Design review of a nanobody against acyl-CoA thioesterase from Tetrasphaera sp. HKS02

Target, acyl-CoA thioesterase: MRDEYAHWARVATRWNDNDVYGHVNNTVHYAAMDTVINGWMIERGVLDIHGGDSIGLCVESGCRYLAAVEYPDALAVGLRIAKLGTSSVTWEAGLVRDRDDLPVAEGRFVHVFVDRVSRRPRPIDDAMRAAMAELVVGTS

Starting nanobody, numbered sequentially rather than by an antibody scheme: EVQLVESGGGLVQTGDSLRLSCAASGSLDGVRFMAWFRQAPGKQRELVARVLSRGSIAYADFAKVRFTISRDTAKQTVYLQMSSLRPEDTAVYYCAVYRLGKAYWGQGTQVTVSS

A model of the two together, with the target as the first chain:
């Protein structure tokens, strides 16, 4: 799984992430993916949360759960881009247990970039498009 | 600073082949990938192909079958072999290097495919 994704980030779990059955609640997986996706764009300097003319809206998300995980284990979240469209990005995420790479979940997010004011779709700019080229699914 | 020089563009007929070259020079430490993009008049710049420093290659859907990206690391050069060219491939082709959080672009080379 590590070879399938171009970017990986570690996400700690928390004491209260475990539900009453002793496993991390599924909402934690969504939060982890969302954090890593937006964190990557901020790290690359291509997303300006408060001042940018373009904002990314999530129009679809999903997650397939493969194995349970529990605090205090950490997650590792891998990112790739399955489709880089004119105004849209299809993200794919792979979640593993950080200590042994046990596959935990697979996720998918679709973002559409829109004008901050009009909320109409707008093209992804050249700087963001260049940064995203790194994560586009490879054929090796 | 990274300097990029593209070459190999020109006017060709439908069905022809062209090989584009991009020579990179300057400070190349920390390069994450090299790529080809293209821009037709009135359209946004779009990815054609990229090669990561570790060798992983990706293509846009339109390029998968007809185009091949390759790299000569000794010469710091990336190539784009284009075959079965069509009029819709007419564009300025740009070489790009992504280094230390920044994209560096060449001046572009024109490819024109006549019917």
């Amino acid at each position: 799984m590590r070879d399938e994704y171009a970017h990986w980030a570690r996400v700690a779990t928390r004491w209260n992430d475990n539900d009453v059955y002793g496993h991390v609640n599924n909402t934690v997986h969504y939060a982890a993916m969302d954090t890593v996706i937006n964190g990557w764009m901020i790290e690359r300097g291509v997303l300006d949360i408060h001042g940018g003319d373009s904002i990314g809206l999530c129009v679809e998300s999903g997650c397939r759960y493969l194995a349970a995980v529990e605090y205090p284990d950490a997650l590792a979240v891998g990112l790739r881009i399955a489709k880089l469209g004119t105004s849209s990005v299809t993200w794919e995420a792979g979640l593993v247990r950080d200590r042994d790479d046990l596959p935990v979940a697979e996720g998918r997010f679709v973002h559409v970039f829109v004008d901050r004011v009009s909320r109409r779709p707008r093209p992804i700019d050249d700087a963001m498009r260049a940064a995203m080229a790194e994560l586009v699914v490879g054929t090796s | 600073e990274v300097q990029l020089v593209e070459s190999g563009g020109g006017l060709v007929q439908t069905g022809d082949s062209l090989r584009l070259s991009c020579a990179a020079s300057g400070s190349l430490d920390g390069v994450r990938f090299m790529a080809w993009f293209r821009q037709a008049p009135g359209k946004q710049r779009e990815l054609v192909a990229r090669v990561l420093s570790r060798g992983s290659i990706a293509y846009a859907d339109f390029a998968k079958v007809r185009f091949t990206i390759s790299r000569d690391t000794a010469k710091q050069t990336v190539y784009l072999q284009m075959s079965s060219l069509r009029p819709e491939d007419t564009a300025v082709y740009y070489c790009a290097v992504y280094r230390l959080g920044k994209a560096y672009w060449g001046q572009g080379t024109q490819v024109t495919v006549s019917s």

All structures and binding outcomes here are computed predictions, with no experimental measurements behind them.

Mutant 1. From what the model said, the CDR2 swap I57P likely diminished binding relative to the starting design. The backbone of binder I57 had hydrogen-bonded to both the backbone and the side chain of target T139, in the loop at the target's C-terminal end. P57 kept only the backbone-to-backbone bond. Proline has no amide hydrogen to donate and restricts the shape of the chain, either of which could account for the loss. The starting design remained the current lead.

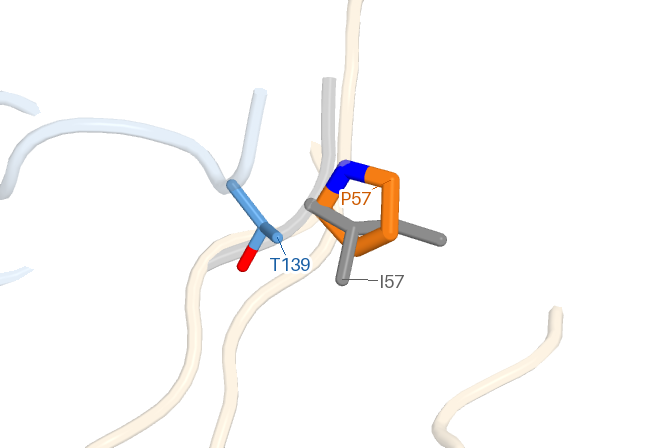
Binder swap I57P beside target T139, with the old side chain in gray, the new one in orange and the target in blue. The close-ups each come from a single predicted structure, whose polar contacts are dashed; the description keeps to bonds found in a majority of the models.

Mutant 2. The CDR2 swap L52F gave a binder predicted to be far looser than the current lead. Binder L52 had rested against target E134, a helix residue. With phenylalanine there, the nanobody could not be placed reliably on the target, so there were no new contacts to interpret. The larger, rigid ring may not have fitted the space that leucine occupied. L52 was kept.

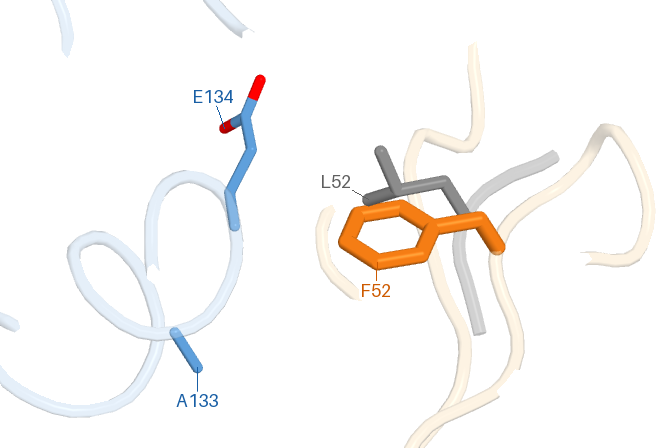
Binder swap L52F, with target A133 and E134.

Mutant 3. Applied to the current lead, the CDR1 swap F33W was predicted to disfavor binding. Binder F33 had packed against target A133 and E134. W33 kept those contacts and reached along the helix to target A130, both touching it and hydrogen-bonding to its backbone. The added contacts did not explain the poorer result, although the bulky indole may have been hard to accommodate so close to the helix. The swap was dropped.

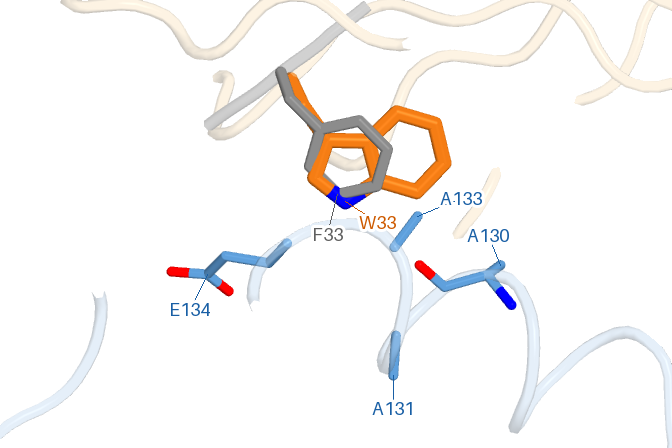
Binder swap F33W, with target A130, A131, A133 and E134.

Mutant 4. According to the model, L52V likely weakened binding relative to the current lead. Where binder L52 had packed against target E134, the shorter V52 only grazed it. Binder R50 picked up packing on E134, apparently without making up the difference. Taken with the phenylalanine mutant, this suggested a narrow preference for size and shape at position 52, with valine too short and an aromatic ring too large. Leucine again stayed.

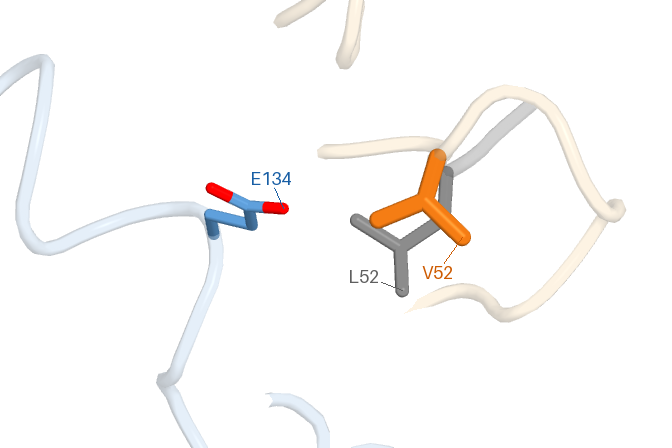
Binder swap L52V, with target E134.

Mutant 5. The CDR3 swap Y98P gave a binder predicted to be tighter than the current lead. Binder Y98 had lain against target R44, A130 and A131. P98 kept the alanine contacts and gave up R44, which now packed against binder R32 and formed a backbone-to-backbone hydrogen bond with binder G101. A plausible reading was that the compact proline still covered the small alanines while reshaping CDR3, bringing its backbone within reach of the target. This mutant became the current lead, and Y98P was carried forward.

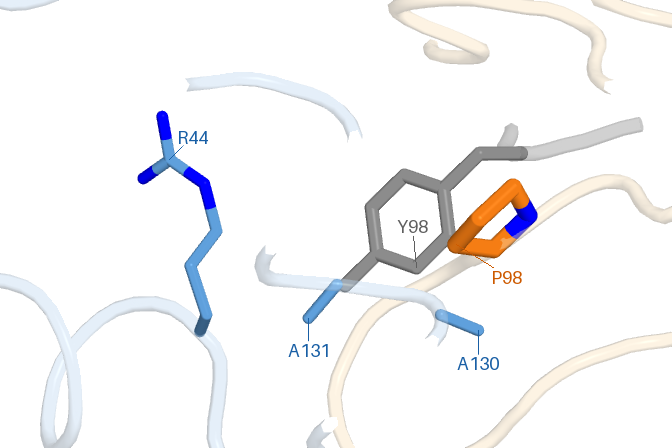
Binder swap Y98P, with target R44, A130 and A131.

Mutant 6. Made in the current lead, the CDR2 swap Y59N was computed to be binding-neutral. Tyrosine and asparagine alike only brushed target T139, so there seemed to be little at this position to gain or lose. Binder R50 added packing against target E134, with no evident benefit. The swap was not adopted.

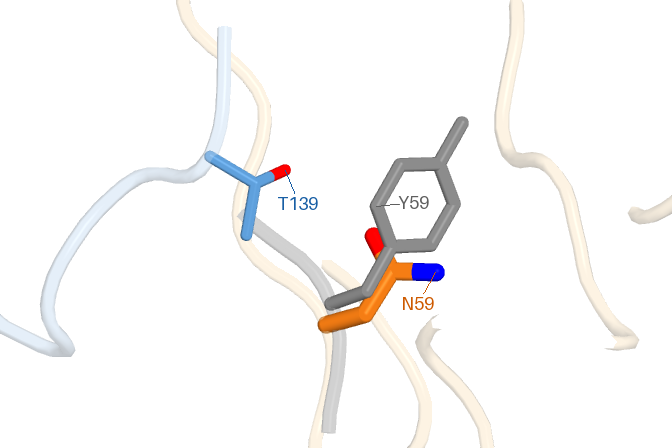
Binder swap Y59N, with target T139.

Mutant 7. The model indicated that A58T, in CDR2, likely diminished binding relative to the current lead. Binder A58 had sat against target V136. T58 kept that contact, hydrogen-bonded to the V136 backbone and extended its packing to target V137 and G138. Meanwhile, binder R50 lost its hydrogen bond to the backbone of target E134. The larger, branched side chain may have shifted the end of the target helix and the loop after it, gaining local contacts at the expense of a better arrangement around R50. A58 was retained.

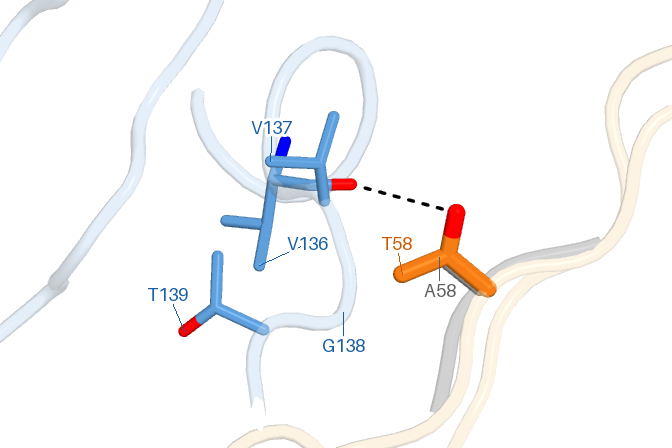
Binder swap A58T, with target V136, V137, G138 and T139.

Mutant 8. The CDR3 swap L100E gave a binder predicted to be on par with the current lead. Binder L100 had packed against target R44, whereas E100 made only glancing contact with it. A glutamate near an arginine could in principle form a salt bridge, but none appeared, and losing the leucine packing carried no clear cost either. The current lead kept L100.

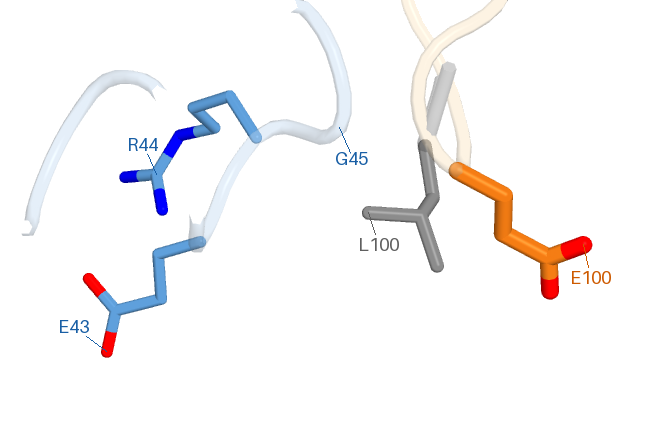
Binder swap L100E, with target E43, R44 and G45.

Mutant 9. Applied to the current lead, L100G was neutral for predicted binding. Removing the binder's leucine side chain reduced its packing on target R44 to a faint touch. Since glycine did about as well as leucine or glutamate, that packing probably contributed little. This swap was also left behind.

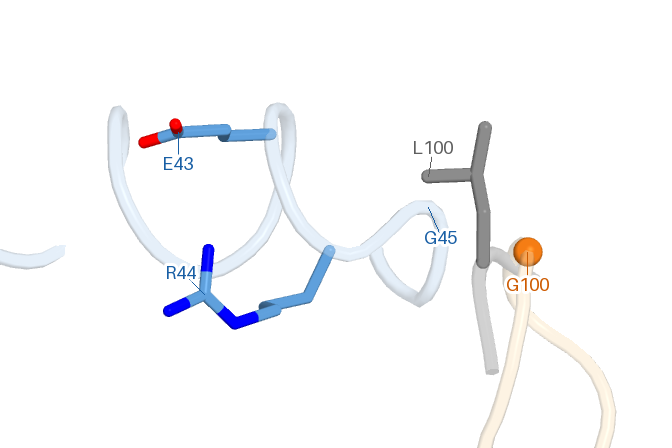
Binder swap L100G, with target E43, R44 and G45.

Mutant 10. From what the model said, the CDR1 swap F33L likely enhanced binding over the current lead. Binder L33 packed against target A133 and E134, as F33 had. Next door, binder R32 lost both its packing and its salt bridge with E134, so the contacts alone did not explain the gain. With leucine ahead of phenylalanine and tryptophan behind it, a smaller hydrophobic side chain seemed to sit more comfortably against this helix, though tryptophan had been tried before Y98P was in place. The mutant, carrying both F33L and Y98P, became the current lead.

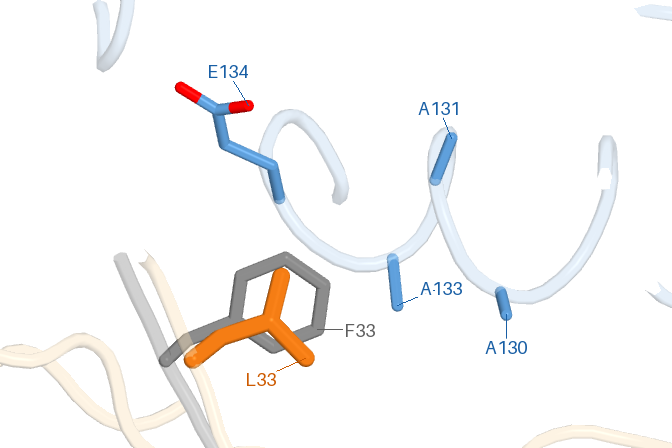
Binder swap F33L, with target A130, A131, A133 and E134.

Mutant 11. The CDR1 swap R32G produced a binder expected to be far looser than the current lead. Binder R32 had packed against target R44 despite their shared positive charge, while G32 made no lasting contact with the target. Binder R45 also lost its packing on target D126. Arginines can associate through their flat guanidinium groups and aliphatic stems, so the contact may have been worth more than the repulsion cost. Glycine may also have made CDR1 too flexible, and this mutant could not separate those explanations. R32 stayed.

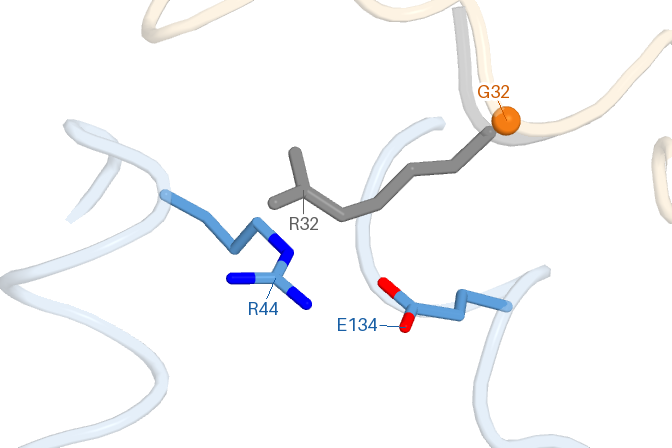
Binder swap R32G, with target R44 and E134.

Mutant 12. Introduced into the current lead, the CDR2 swap R54D was modelled as binding-neutral. Binder R54 had just skimmed target Y5 and A6, and D54 had no persistent target contact. Tolerance of a full charge reversal was consistent with a position at the rim of the interface. The swap was not carried forward.

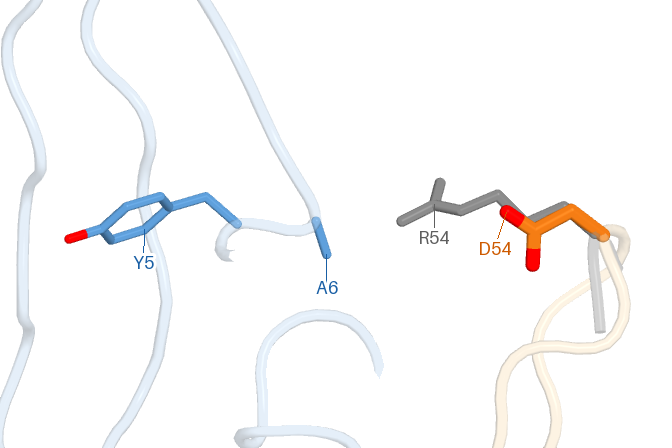
Binder swap R54D, with target Y5 and A6.

Mutant 13. By the model's account, the CDR1 swap L28M likely had no effect on binding. Neither leucine nor methionine at this binder position held a contact with the target, and exchanging one hydrophobic side chain for another presumably left the loop much as it was. The current lead was unchanged.

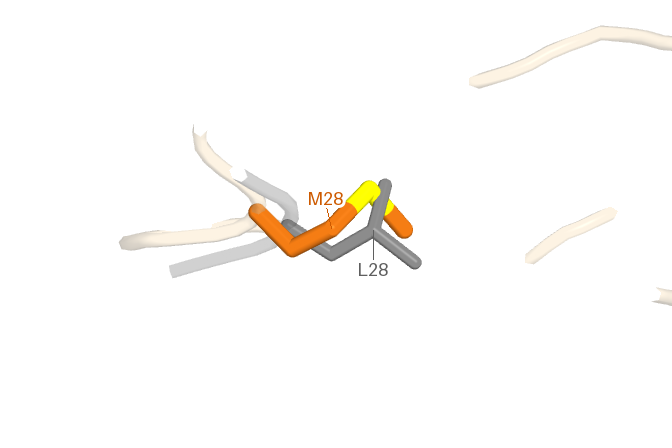
Binder swap L28M, with no target residue near enough to be drawn.

Mutant 14. The CDR3 swap L100D left predicted binding level with that of the current lead. In this background, binder L100 had only lightly touched target E43, R44 and G45, and D100 grazed R44 alone, forming no salt bridge. Elsewhere, binder A103 gained packing on target A127, while binder R45 lost its packing on target D126. That loss had also accompanied R32G, which suggested that it was not the main reason for the large drop there. L100 was kept.

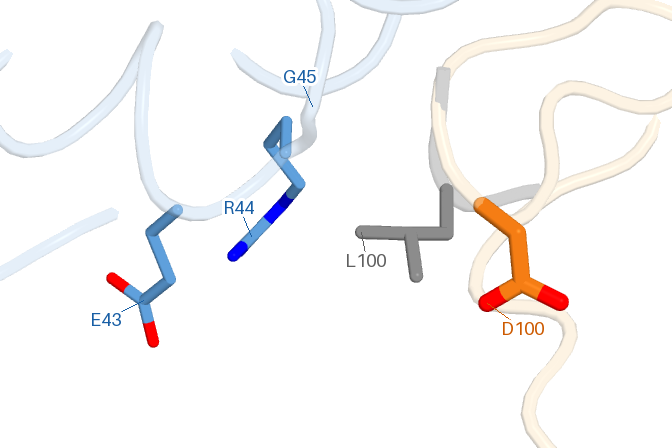
Binder swap L100D, with target E43, R44 and G45.

Mutant 15. Applied to the current lead, the CDR1 swap D29S was predicted to be binding-neutral. Binder D29 had made no stable contact with the target, and neither did S29, so the negative charge appeared to play little part in recognition. The swap was not adopted.

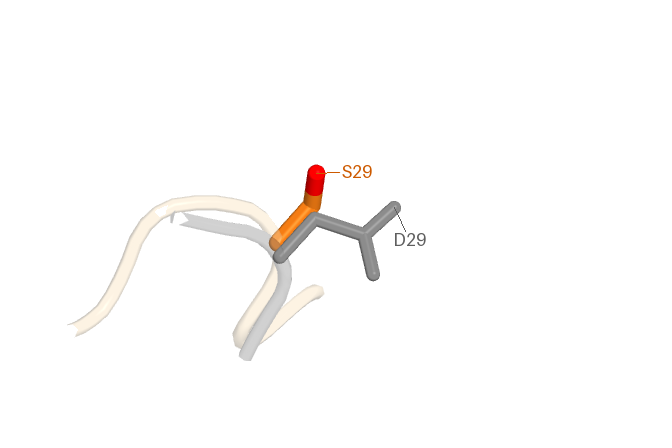
Binder swap D29S, with no target residue near enough to be drawn.

The best design overall was mutant 10, which combined F33L and Y98P. It was predicted to bind far better than the starting nanobody, and its interface was modelled with confidence.

Final nanobody: EVQLVESGGGLVQTGDSLRLSCAASGSLDGVRLMAWFRQAPGKQRELVARVLSRGSIAYADFAKVRFTISRDTAKQTVYLQMSSLRPEDTAVYYCAVPRLGKAYWGQGTQVTVSS

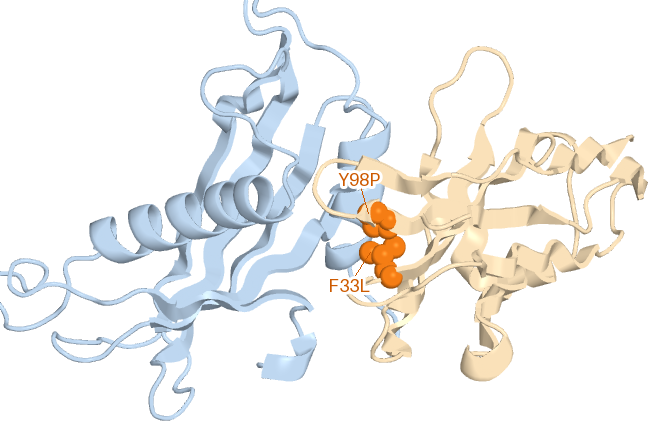
The whole final complex, with the target in pale blue, the binder in pale orange and the side chains changed by F33L and Y98P as orange spheres.

The predictions favored a binder that covered the target's helical stretch from D126 to E134, followed the loop beyond it to T139 and also reached R44. Much of that interface came from the nanobody framework. Binder F37 lay against target R129 and A130, binder W105 against target D126 and A130, and binder L47 against target A133 and V136. Binder Q44 hydrogen-bonded to target R129 and the I124 backbone, and binder R45 formed a salt bridge with target D126. From CDR2, binder R50 hydrogen-bonded to the backbone of target A133, E134 and V136. None of these binder positions was swapped, so the case for keeping them rested on modelled contacts alone.

Among the binder positions tested, the predictions favored modest nonpolar side chains along the helix and the loop after it: leucine at 33 and 52, proline at 98 and alanine at 58. They also preferred arginine to glycine at 32, despite the like charge on target R44, and isoleucine to proline at 57, where the backbone paired with target T139. The swaps to avoid were aromatic rings at 33 or 52, valine at 52, threonine at 58, proline at 57 and glycine at 32, with L52F and R32G the most costly. Binder positions 28, 29, 54, 59 and 100 tolerated the swaps tried but offered no predicted gain, even with an acidic side chain at 100 beside target R44. Overall, the predictions seemed to favor a side chain of the right size over one that simply added contacts.